# Fitting a nanobody to a bacterial hydrolase

This site on bacterial 2-hydroxy-6-oxononadienedioate/2-hydroxy-6-oxononatrienedioate hydrolase posed a mixed chemical problem. Nonpolar helix and strand residues lay among histidines, arginines and aspartates, so a binder had to cover greasy surface without leaving buried polar groups unpaired.

Target: MDQGDHDRPALLLLPGLLCDHASWAPVLPWLAPHARCHVPDYSSEASLGAMADRVIDEAPERFALAGHSMGGRVALEVLRRAPGRVLRLALLDTGYRSRPDGSAGDDERGRRLALLALARERGMRAMGREWMRAMVHPARLADTALVEAILDMIGRQTPERFAAQVDALLARPDVSALLRSIRVPTLVACGRDDAWSPLAQHEEIAALVPGSRLAVFDDCGHMAPMEQPRAVADALVAWLCSPAATSRERAWAN

Starting nanobody: EVQLQASGGGFVQPGGSLRLSCAASGYTEDWYAMGWFRQAPGKEREFVSAIVRDNGDITYYADSVKGRFTISRDNSKNTVYLQMNSLRAEDTATYYCAPIEVSFSRDSDRAYDYWGQGTQVTVSS

Computed backbone of the complex, before any changes:
Amino acid sequence: MDQGDHDRPALLLLPGLLCDHASWAPVLPWLAPHARCHVPDYSSEASLGAMADRVIDEAPERFALAGHSMGGRVALEVLRRAPGRVLRLALLDTGYRSRPDGSAGDDERGRRLALLALARERGMRAMGREWMRAMVHPARLADTALVEAILDMIGRQTPERFAAQVDALLARPDVSALLRSIRVPTLVACGRDDAWSPLAQHEEIAALVPGSRLAVFDDCGHMAPMEQPRAVADALVAWLCSPAATSRERAWAN
Amino acid sequence: EVQLQASGGGFVQPGGSLRLSCAASGYTEDWYAMGWFRQAPGKEREFVSAIVRDNGDITYYADSVKGRFTISRDNSKNTVYLQMNSLRAEDTATYYCAPIEVSFSRDSDRAYDYWGQGTQVTVSS
């Protein structure tokens, strides 16, 4: 019965802004029985497209793809560039619109550049203390282990990488048309209390993607993989194991 | 090909201790993240503990084993250990070691070498 690695797909787990392996690590142990998991590194790439190209260059022939926050944006650029290679898509704590026009967009740019200036002046960890106040569910701010894990992750980054990723996010496209074109099994998921990428936005994403499923994590803010790792893992396993289509239907669709 | 071999299982009374070992056969330079998993009859394989090489070693435990089990590694022997104390009947299972994250190249052939035969742990009065 147990054939070891029999039918375990490759799964790429794309981190968000100033995140690395640590953002997904709490989920990986629960996923390992079901998938061969990897968390790619974006290096110093300064656009979502360049990040996607790097992911594609290091990826196996075909893979399942999950993206968190900025990593959801990168995942969509991977799908745009290499649609035949993406078997399944999961979009967590993310968005789909470009930067807003007018004063709202100028305010976003100003806030991101102010955080970058703080990082340059006082270091990445000091910037992280300010930045993370709305990042997680408010009750998590008392969870010292979680707070330190987030700050350690942010502190491993550099102001140069931060600047590059800010550039990538400020230039993000509207992907509404791409979302409507998706035909692979798709999970859309978020924390119920995500202040940065609200539930209503994920309801919009799910409505745009035919046949997608929406998962909402209680007591959870923007950092769902770190805040509710078991619930996130359960949703991802269900997504990995769900029927794509029968072999007959899949053959006709390809 | 790298193969992972779990050993050290056995029969033990509740409250007892065992130490499991996971050794690689075939040489590898980088065991970035390793985990222990277990499977009881009729149940799905579940996570037990993991050790991740980051800036130092970071350890993870399932809630059911925290405070009772300790994961460690000996890089000179390329071996990962699981010290199991205060064993309970519900810890009875076949225990496996496997990596929790892999590195890919375009030729991703490492995955089918990861799961071995496992080692049986039986806790009964």
């Amino acid at each position: 019965m147990d054939q070891g690695d029999h039918d375990r797909p490759a799964l790429l787990l794309l981190p968000g802004l100033l995140c690395d392996h640590a953002s997904w690590a709490p989920v990986l142990p629960w996923l390992a029985p079901h998938a061969r998991c990897h968390v790619p590194d974006y290096s110093s790439e300064a656009s979502l497209g360049a990040m996607a190209d790097r992911v594609i260059d290091e990826a196996p022939e075909r893979f399942a793809l999950a993206g968190h926050s900025m990593g959801g944006r990168v995942a969509l650029e991977v799908l745009r560039r290499a649609p035949g290679r993406v078997l399944r898509l999961a979009l967590l704590d993310t968005g789909y619109r470009s930067r807003p026009d007018g004063s709202a967009g100028d305010d976003e740019r100003g806030r991101r550049l102010a955080l970058l200036a703080l990082a340059r002046e006082r270091g990445m960890r000091a910037m992280g203390r300010e930045w993370m106040r709305a990042m997680v569910h408010p009750a998590r701010l008392a969870d010292t282990a979680l707070v330190e894990a987030i700050l350690d992750m942010i502190g491993r980054q550099t102001p140069e990488r931060f600047a590059a990723q800010v550039d990538a996010l400020l230039a993000r496209p509207d992907v509404s048309a791409l979302l409507r074109s998706i035909r692979v099994p798709t999970l859309v998921a978020c924390g119920r209390d995500d202040a940065w990428s609200p539930l209503a936005q994920h309801e919009e994403i799910a409505a745009l993607v035919p046949g997608s499923r929406l998962a909402v994590f209680d007591d959870c803010g923007h950092m769902a993989p770190m805040e509710q790792p078991r619930a996130v893992a359960d949703a991802l396993v269900a997504w990995l194991c769900s029927p794509a289509a029968t072999s007959r239907e899949r053959a006709w669709a390809n | 090909e790298v193969q992972l071999q779990a050993s050290g299982g056995g029969f033990v009374q509740p409250g007892g201790s065992l130490r499991l070992s996971c050794a690689a056969s075939g040489y590898t330079e980088d065991w970035y993240a390793m985990g222990w998993f277990r499977q009881a009859p009729g149940k799905e394989r579940e996570f037990v503990s993991a050790i991740v090489r980051d800036n130092g070693d970071i350890t993870y435990y399932a809630d059911s084993v925290k405070g009772r089990f300790t994961i460690s590694r000996d890089n000179s022997k390329n071996t990962v250990y699981l010290q199991m104390n205060s064993l309970r009947a519900e810890d009875t299972a076949t225990y496996y070691c496997a990596p929790i994250e892999v590195s890919f190249s375009r030729d991703s052939d490492r995955a089918y070498d990861y799961w071995g035969q496992g080692t049986q742990v039986t806790v009964s009065s």

All structures and binding effects were computed, and experiments might show otherwise. Numbering is sequential along each chain, mutations refer to the nanobody, and "the reference" means the best design up to that point.

## p.Phe104Tyr

In CDR3, Phe104 nestled among target Ala10, Leu12, Arg36, His38 and Pro60. Predicted affinity fell with tyrosine, so the starting design remained the reference. Tyr104 hydrogen-bonded to the target's Arg36 backbone but lost Leu12, suggesting that accommodating the hydroxyl cost useful packing.

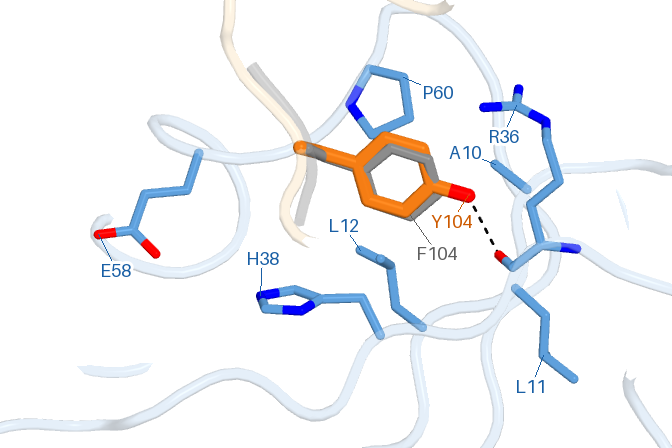
The p.Phe104Tyr mutation is shown with the old side chain gray, the new one orange and target residues, including Leu12 and Arg36, blue. Only one of the repeated predictions is pictured each time, with dashes for its possible hydrogen bonds; the discussion ignores those that don't recur across predictions.

## p.Val52Ser, p.Ile100Val, p.Val102Phe and p.Phe104Leu

Val52 in CDR2 grazed target His21. In CDR3, Ile100 covered target Leu28, Pro29 and Ala32, Val102 paired backbones with target Cys37, and Phe104 occupied its nonpolar patch. Predicted affinity fell sharply, and the set was discarded. No reliable binding arrangement emerged, leaving the responsible mutation unknown.

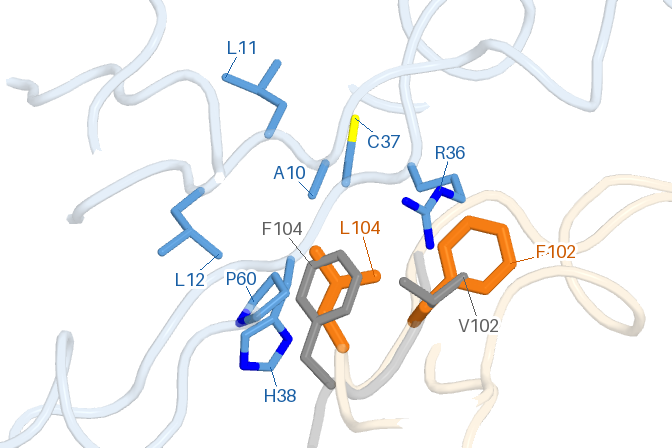
Mutations p.Phe104Leu and p.Val102Phe appear with target Leu12, Arg36, Cys37 and His38.

## p.Val52Phe and p.Ser103Lys

Val52 only brushed target His21, as CDR3's Ser103 did target His38. Together the mutations raised predicted affinity, and this variant became the reference. Phe52 reached target Ala25, Leu28 and Pro29, while Lys103 stayed peripheral and binder Asp109 gained contact with target Glu61. The ring's coverage of nonpolar helix was a plausible reason, although neither mutation was tested alone.

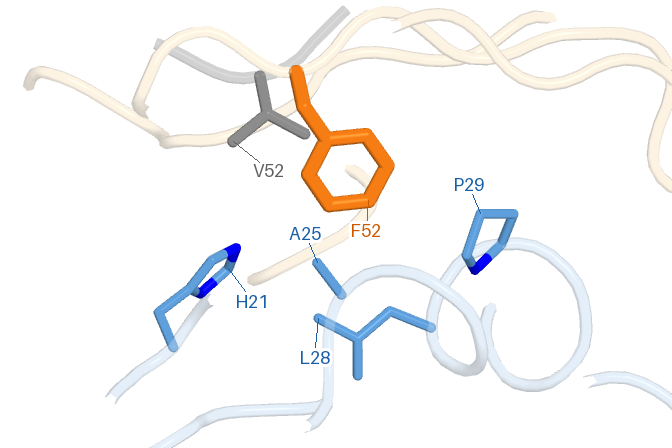
The p.Val52Phe mutation is drawn beside target His21, Ala25, Leu28 and Pro29.

## p.Glu101Phe and p.Arg106Asn

Within CDR3, Glu101 hydrogen-bonded to target His38 and the Val39 backbone, while Arg106 formed a salt bridge with target Glu61. A large fall in predicted affinity left the reference unchanged. The variant could not be placed reliably, perhaps because both sets of polar interactions were removed together.

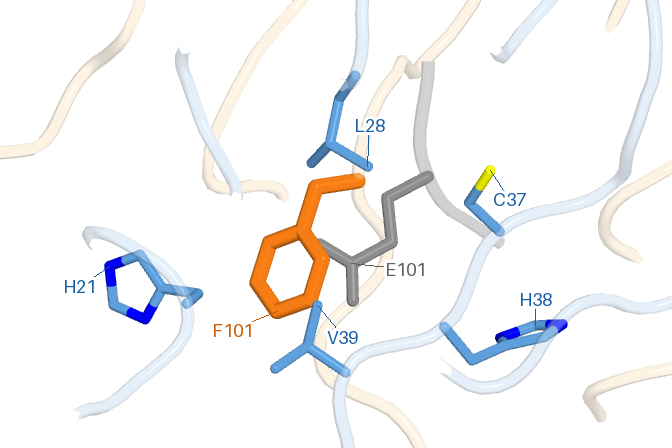
Target His21, His38 and Val39 accompany p.Glu101Phe.

## p.Ala111Lys

Ala111 in CDR3 rested against target Arg36. Predicted affinity hardly moved, and alanine was retained. Lys111 found no lasting partner. Binder Asp109 gained a backbone hydrogen bond to target Arg36, but binder Arg110 brought positive charge near that same arginine, so gains and losses may have cancelled.

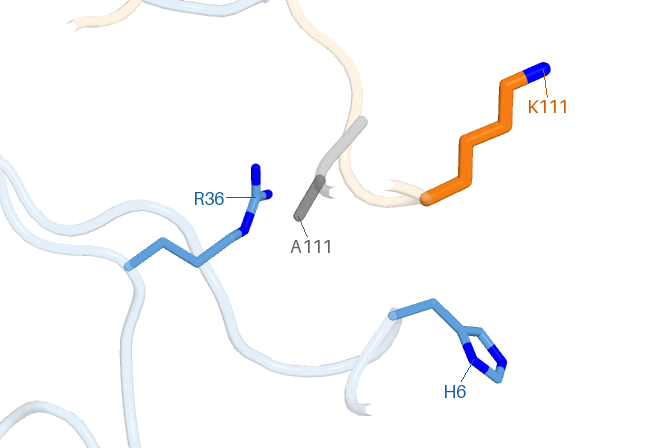
The p.Ala111Lys mutation appears with target His6 and Arg36.

## p.Tyr32His, p.Asp54Tyr, p.Asn55Phe and p.Val102Ser

Tyr32 in CDR1 leaned on target His21, and Val102 on target Arg36. In CDR2, Asp54 skimmed target His21 and Ala22, and Asn55 target Arg156. Predicted affinity fell, and the reference stood.

Tyr54 and Phe55 both reached target His21, but His32 disengaged, and Ser102 kept only its backbone hydrogen bonds. The lost packing may have outweighed the new aromatic contacts.

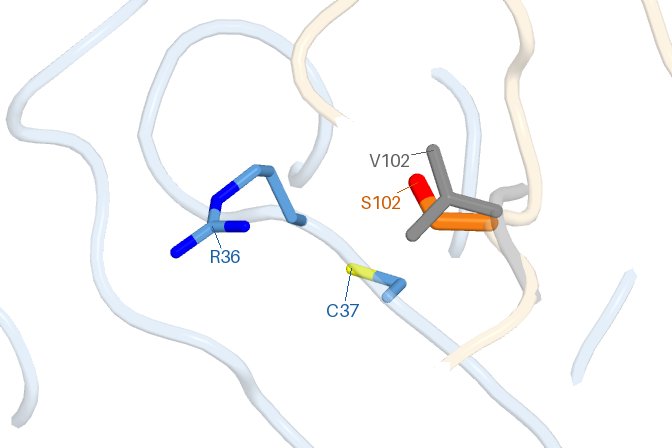
Target Arg36 and Cys37 are drawn beside p.Val102Ser.

## p.Phe52Arg, p.Glu101Arg, p.Ser105Thr and p.Asp109Ser

Phe52 covered the target helix, and Glu101 bonded to target His38 and Val39. Further along CDR3, Ser105 grazed target Pro60, while Asp109 lay against target Pro60 and Glu61. This combination lowered predicted affinity steeply and was dropped.

The nanobody bound differently in the model, with all four new residues making marginal contact at most. Replacing a nonpolar ring and an acid with two positive charges plausibly disfavored the earlier arrangement.

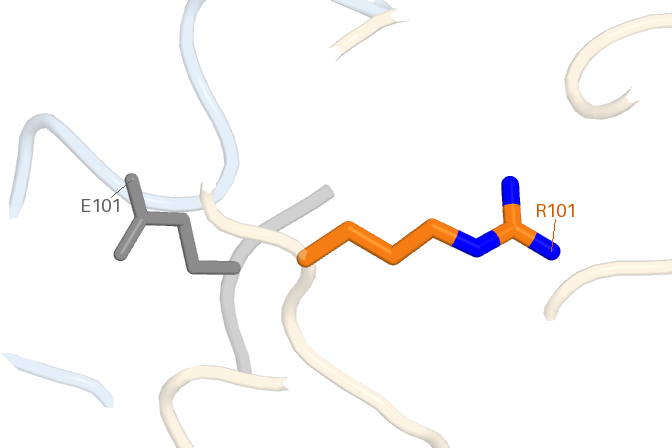
The p.Glu101Arg mutation is shown with the old binder superimposed on the new pose.

## p.Ala50Pro and p.Phe104Glu

Ala50 in CDR2 touched target Pro29, and Phe104 covered the patch around target Leu12. Predicted affinity fell far below that of the reference, which was kept. No dependable complex emerged. Proline could have distorted the binder's backbone, and glutamate would be costly to bury, but these effects were not separated.

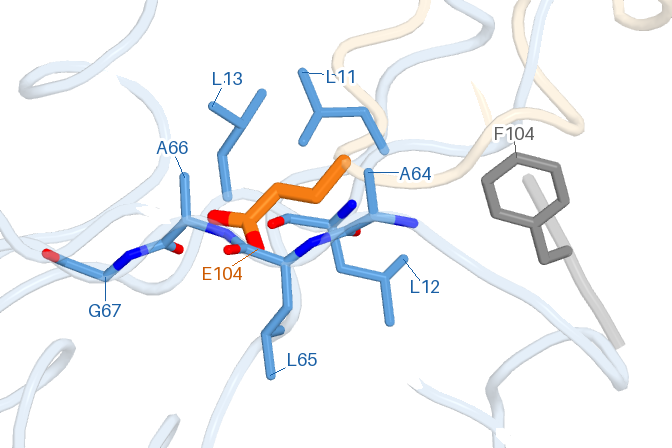
The variant carrying p.Phe104Glu is overlaid on the earlier pose, near target Leu11, Leu12 and Leu65.

## p.Val102His

Val102 lay against target Arg36, its backbone bonding to target Cys37 and His38. Histidine left predicted affinity essentially level and was not adopted. All those contacts survived, suggesting that this position tolerated another side chain able to preserve them.

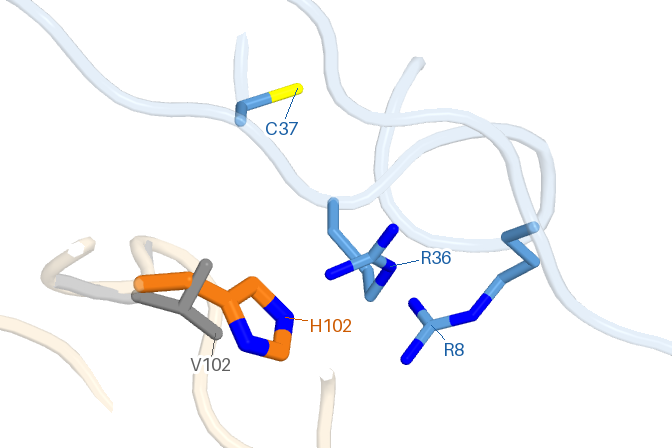
The p.Val102His mutation appears with target Arg8, Arg36 and Cys37.

## p.Tyr32Ile, p.Glu101Tyr, p.Val102Tyr and p.Asp109Glu

Tyr32 contacted target His21, Glu101 and Val102 held the target's Arg36 to Val39 stretch, and Asp109 met target Pro60 and Glu61. Predicted affinity rose, and all four mutations entered the reference.

The nanobody shifted. Ile32 met target Ala25, while Tyr102 covered target His21 and paired backbones with Val39 instead of Cys37. Tyr101 made only glancing contact, so the glutamate's hydrogen bonds were evidently replaceable. The longer Glu109 formed a salt bridge with target Arg36, and framework Tyr60 and Asp63 reached target Trp30 and Arg230, respectively. The gain probably reflected this collective refitting.

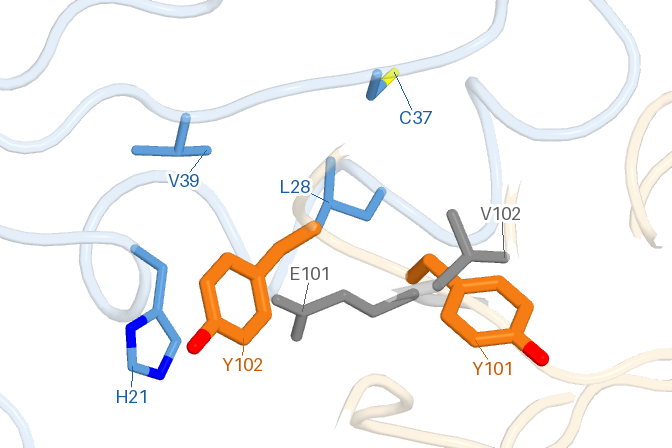
Mutations p.Val102Tyr and p.Glu101Tyr appear with target His21, Leu28, Cys37 and Val39, the old binder overlaid on the new pose.

## p.Ile58Thr

Ile58 in CDR2 had no persistent target contact. With threonine, predicted affinity fell sharply, so isoleucine stayed. Thr58 likewise had no partner, but the nanobody shifted, losing the contacts just gained by its Ile32, Tyr60 and Asp63 while adding others on the helix. Isoleucine may have supported the binder's own shape, though no direct contact explained the loss.

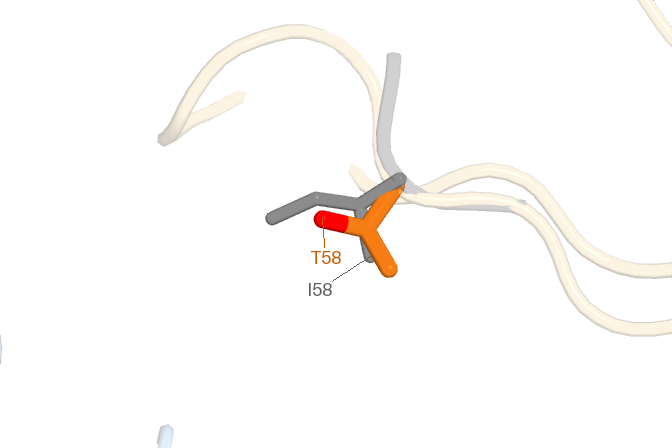
The p.Ile58Thr mutation is shown with the old binder aligned to the new pose.

## p.Phe104Leu

Phe104 still sat among target Ala10, Leu12, Arg36, His38 and Pro60. Predicted affinity was about unchanged, and phenylalanine was retained. Leu104 lost target Ala10 and Leu12 but kept the others, including a backbone hydrogen bond to His38. In this arrangement, a smaller nonpolar side chain apparently sufficed.

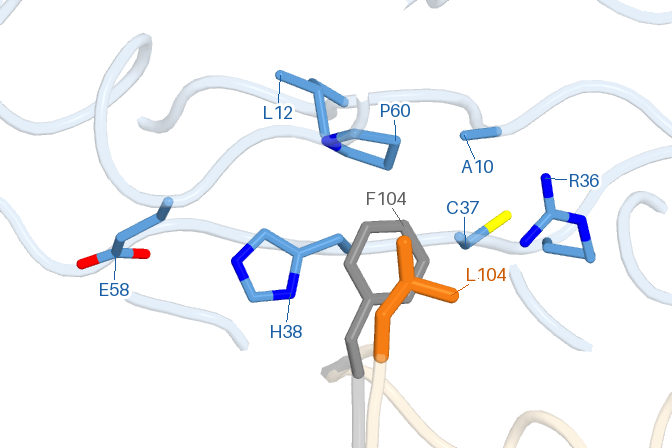
Target Ala10, Leu12, Arg36, His38 and Pro60 are drawn around p.Phe104Leu.

## p.Phe52Leu

Phe52 lay across target Ala25 and Pro29. Leucine lowered predicted affinity and was not kept. Leu52 made no sustained contact, and binder Asp63 lost target Arg230. This single mutation suggested that the ring's reach mattered beyond its nonpolar character.

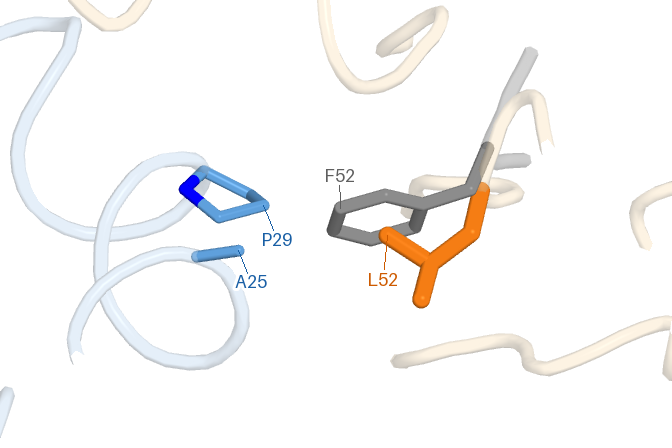
The p.Phe52Leu mutation is shown beside target Ala25 and Pro29.

## p.Asp57Gly

Asp57 in CDR2 lacked a stable target partner. Predicted affinity rose with glycine, giving a new reference. Gly57 also stayed out of contact, while binder Glu109 gained a hydrogen bond to target His6 and framework Trp115 lost target Ala32 and Pro33. Removing charge or freeing the backbone may have helped, but the contacts did not settle why.

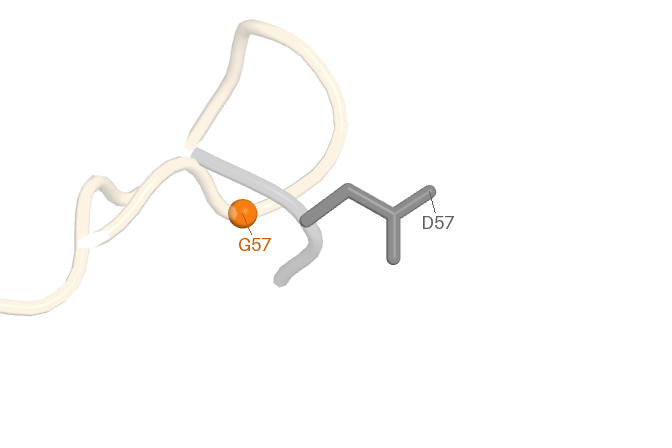
The p.Asp57Gly mutation is shown with no target residue near enough to draw.

## The resulting design

The best design carried p.Tyr32Ile, p.Val52Phe, p.Asp57Gly, p.Glu101Tyr, p.Val102Tyr, p.Ser103Lys and p.Asp109Glu. Its interface was confidently modelled, and its predicted affinity stood far above the starting design's.

Final nanobody: EVQLQASGGGFVQPGGSLRLSCAASGYTEDWIAMGWFRQAPGKEREFVSAIFRDNGGITYYADSVKGRFTISRDNSKNTVYLQMNSLRAEDTATYYCAPIYYKFSRDSERAYDYWGQGTQVTVSS

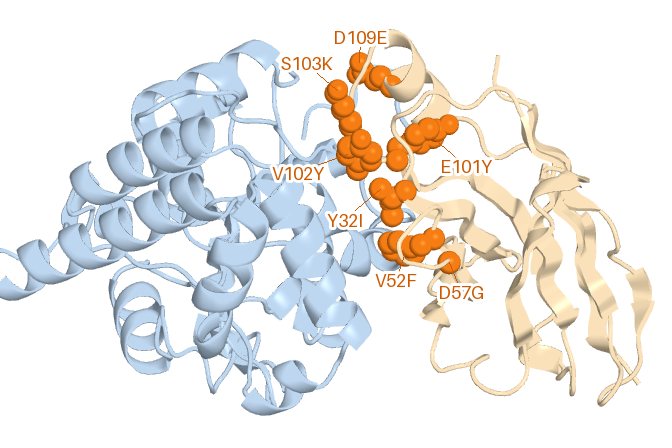
The final complex shows the target in pale blue, the binder in pale orange and the mutated side chains as orange spheres.

## What the predictions favored

Over the target's Ala25 to Pro33 stretch, the predictions favored nonpolar coverage, supplied by binder Ile32, Phe37, Phe47, Ala50, Tyr60 and Ile100, with an aromatic ring at position 52. Along the target strand, they favored backbone pairing at binder position 102, with a side chain able to pack, and phenylalanine or leucine at 104. Acidic binder residues at 63 and 109 complemented target Arg230 and Arg36, although neither was tested alone. Away from direct contact, binder Gly57 and Ile58 were preferred.

The predictions argued against tyrosine at binder position 104, leucine at 52 and threonine at 58. Charges at 52 or 104 and proline at 50 also looked unfavorable, though that evidence came only from combined mutations.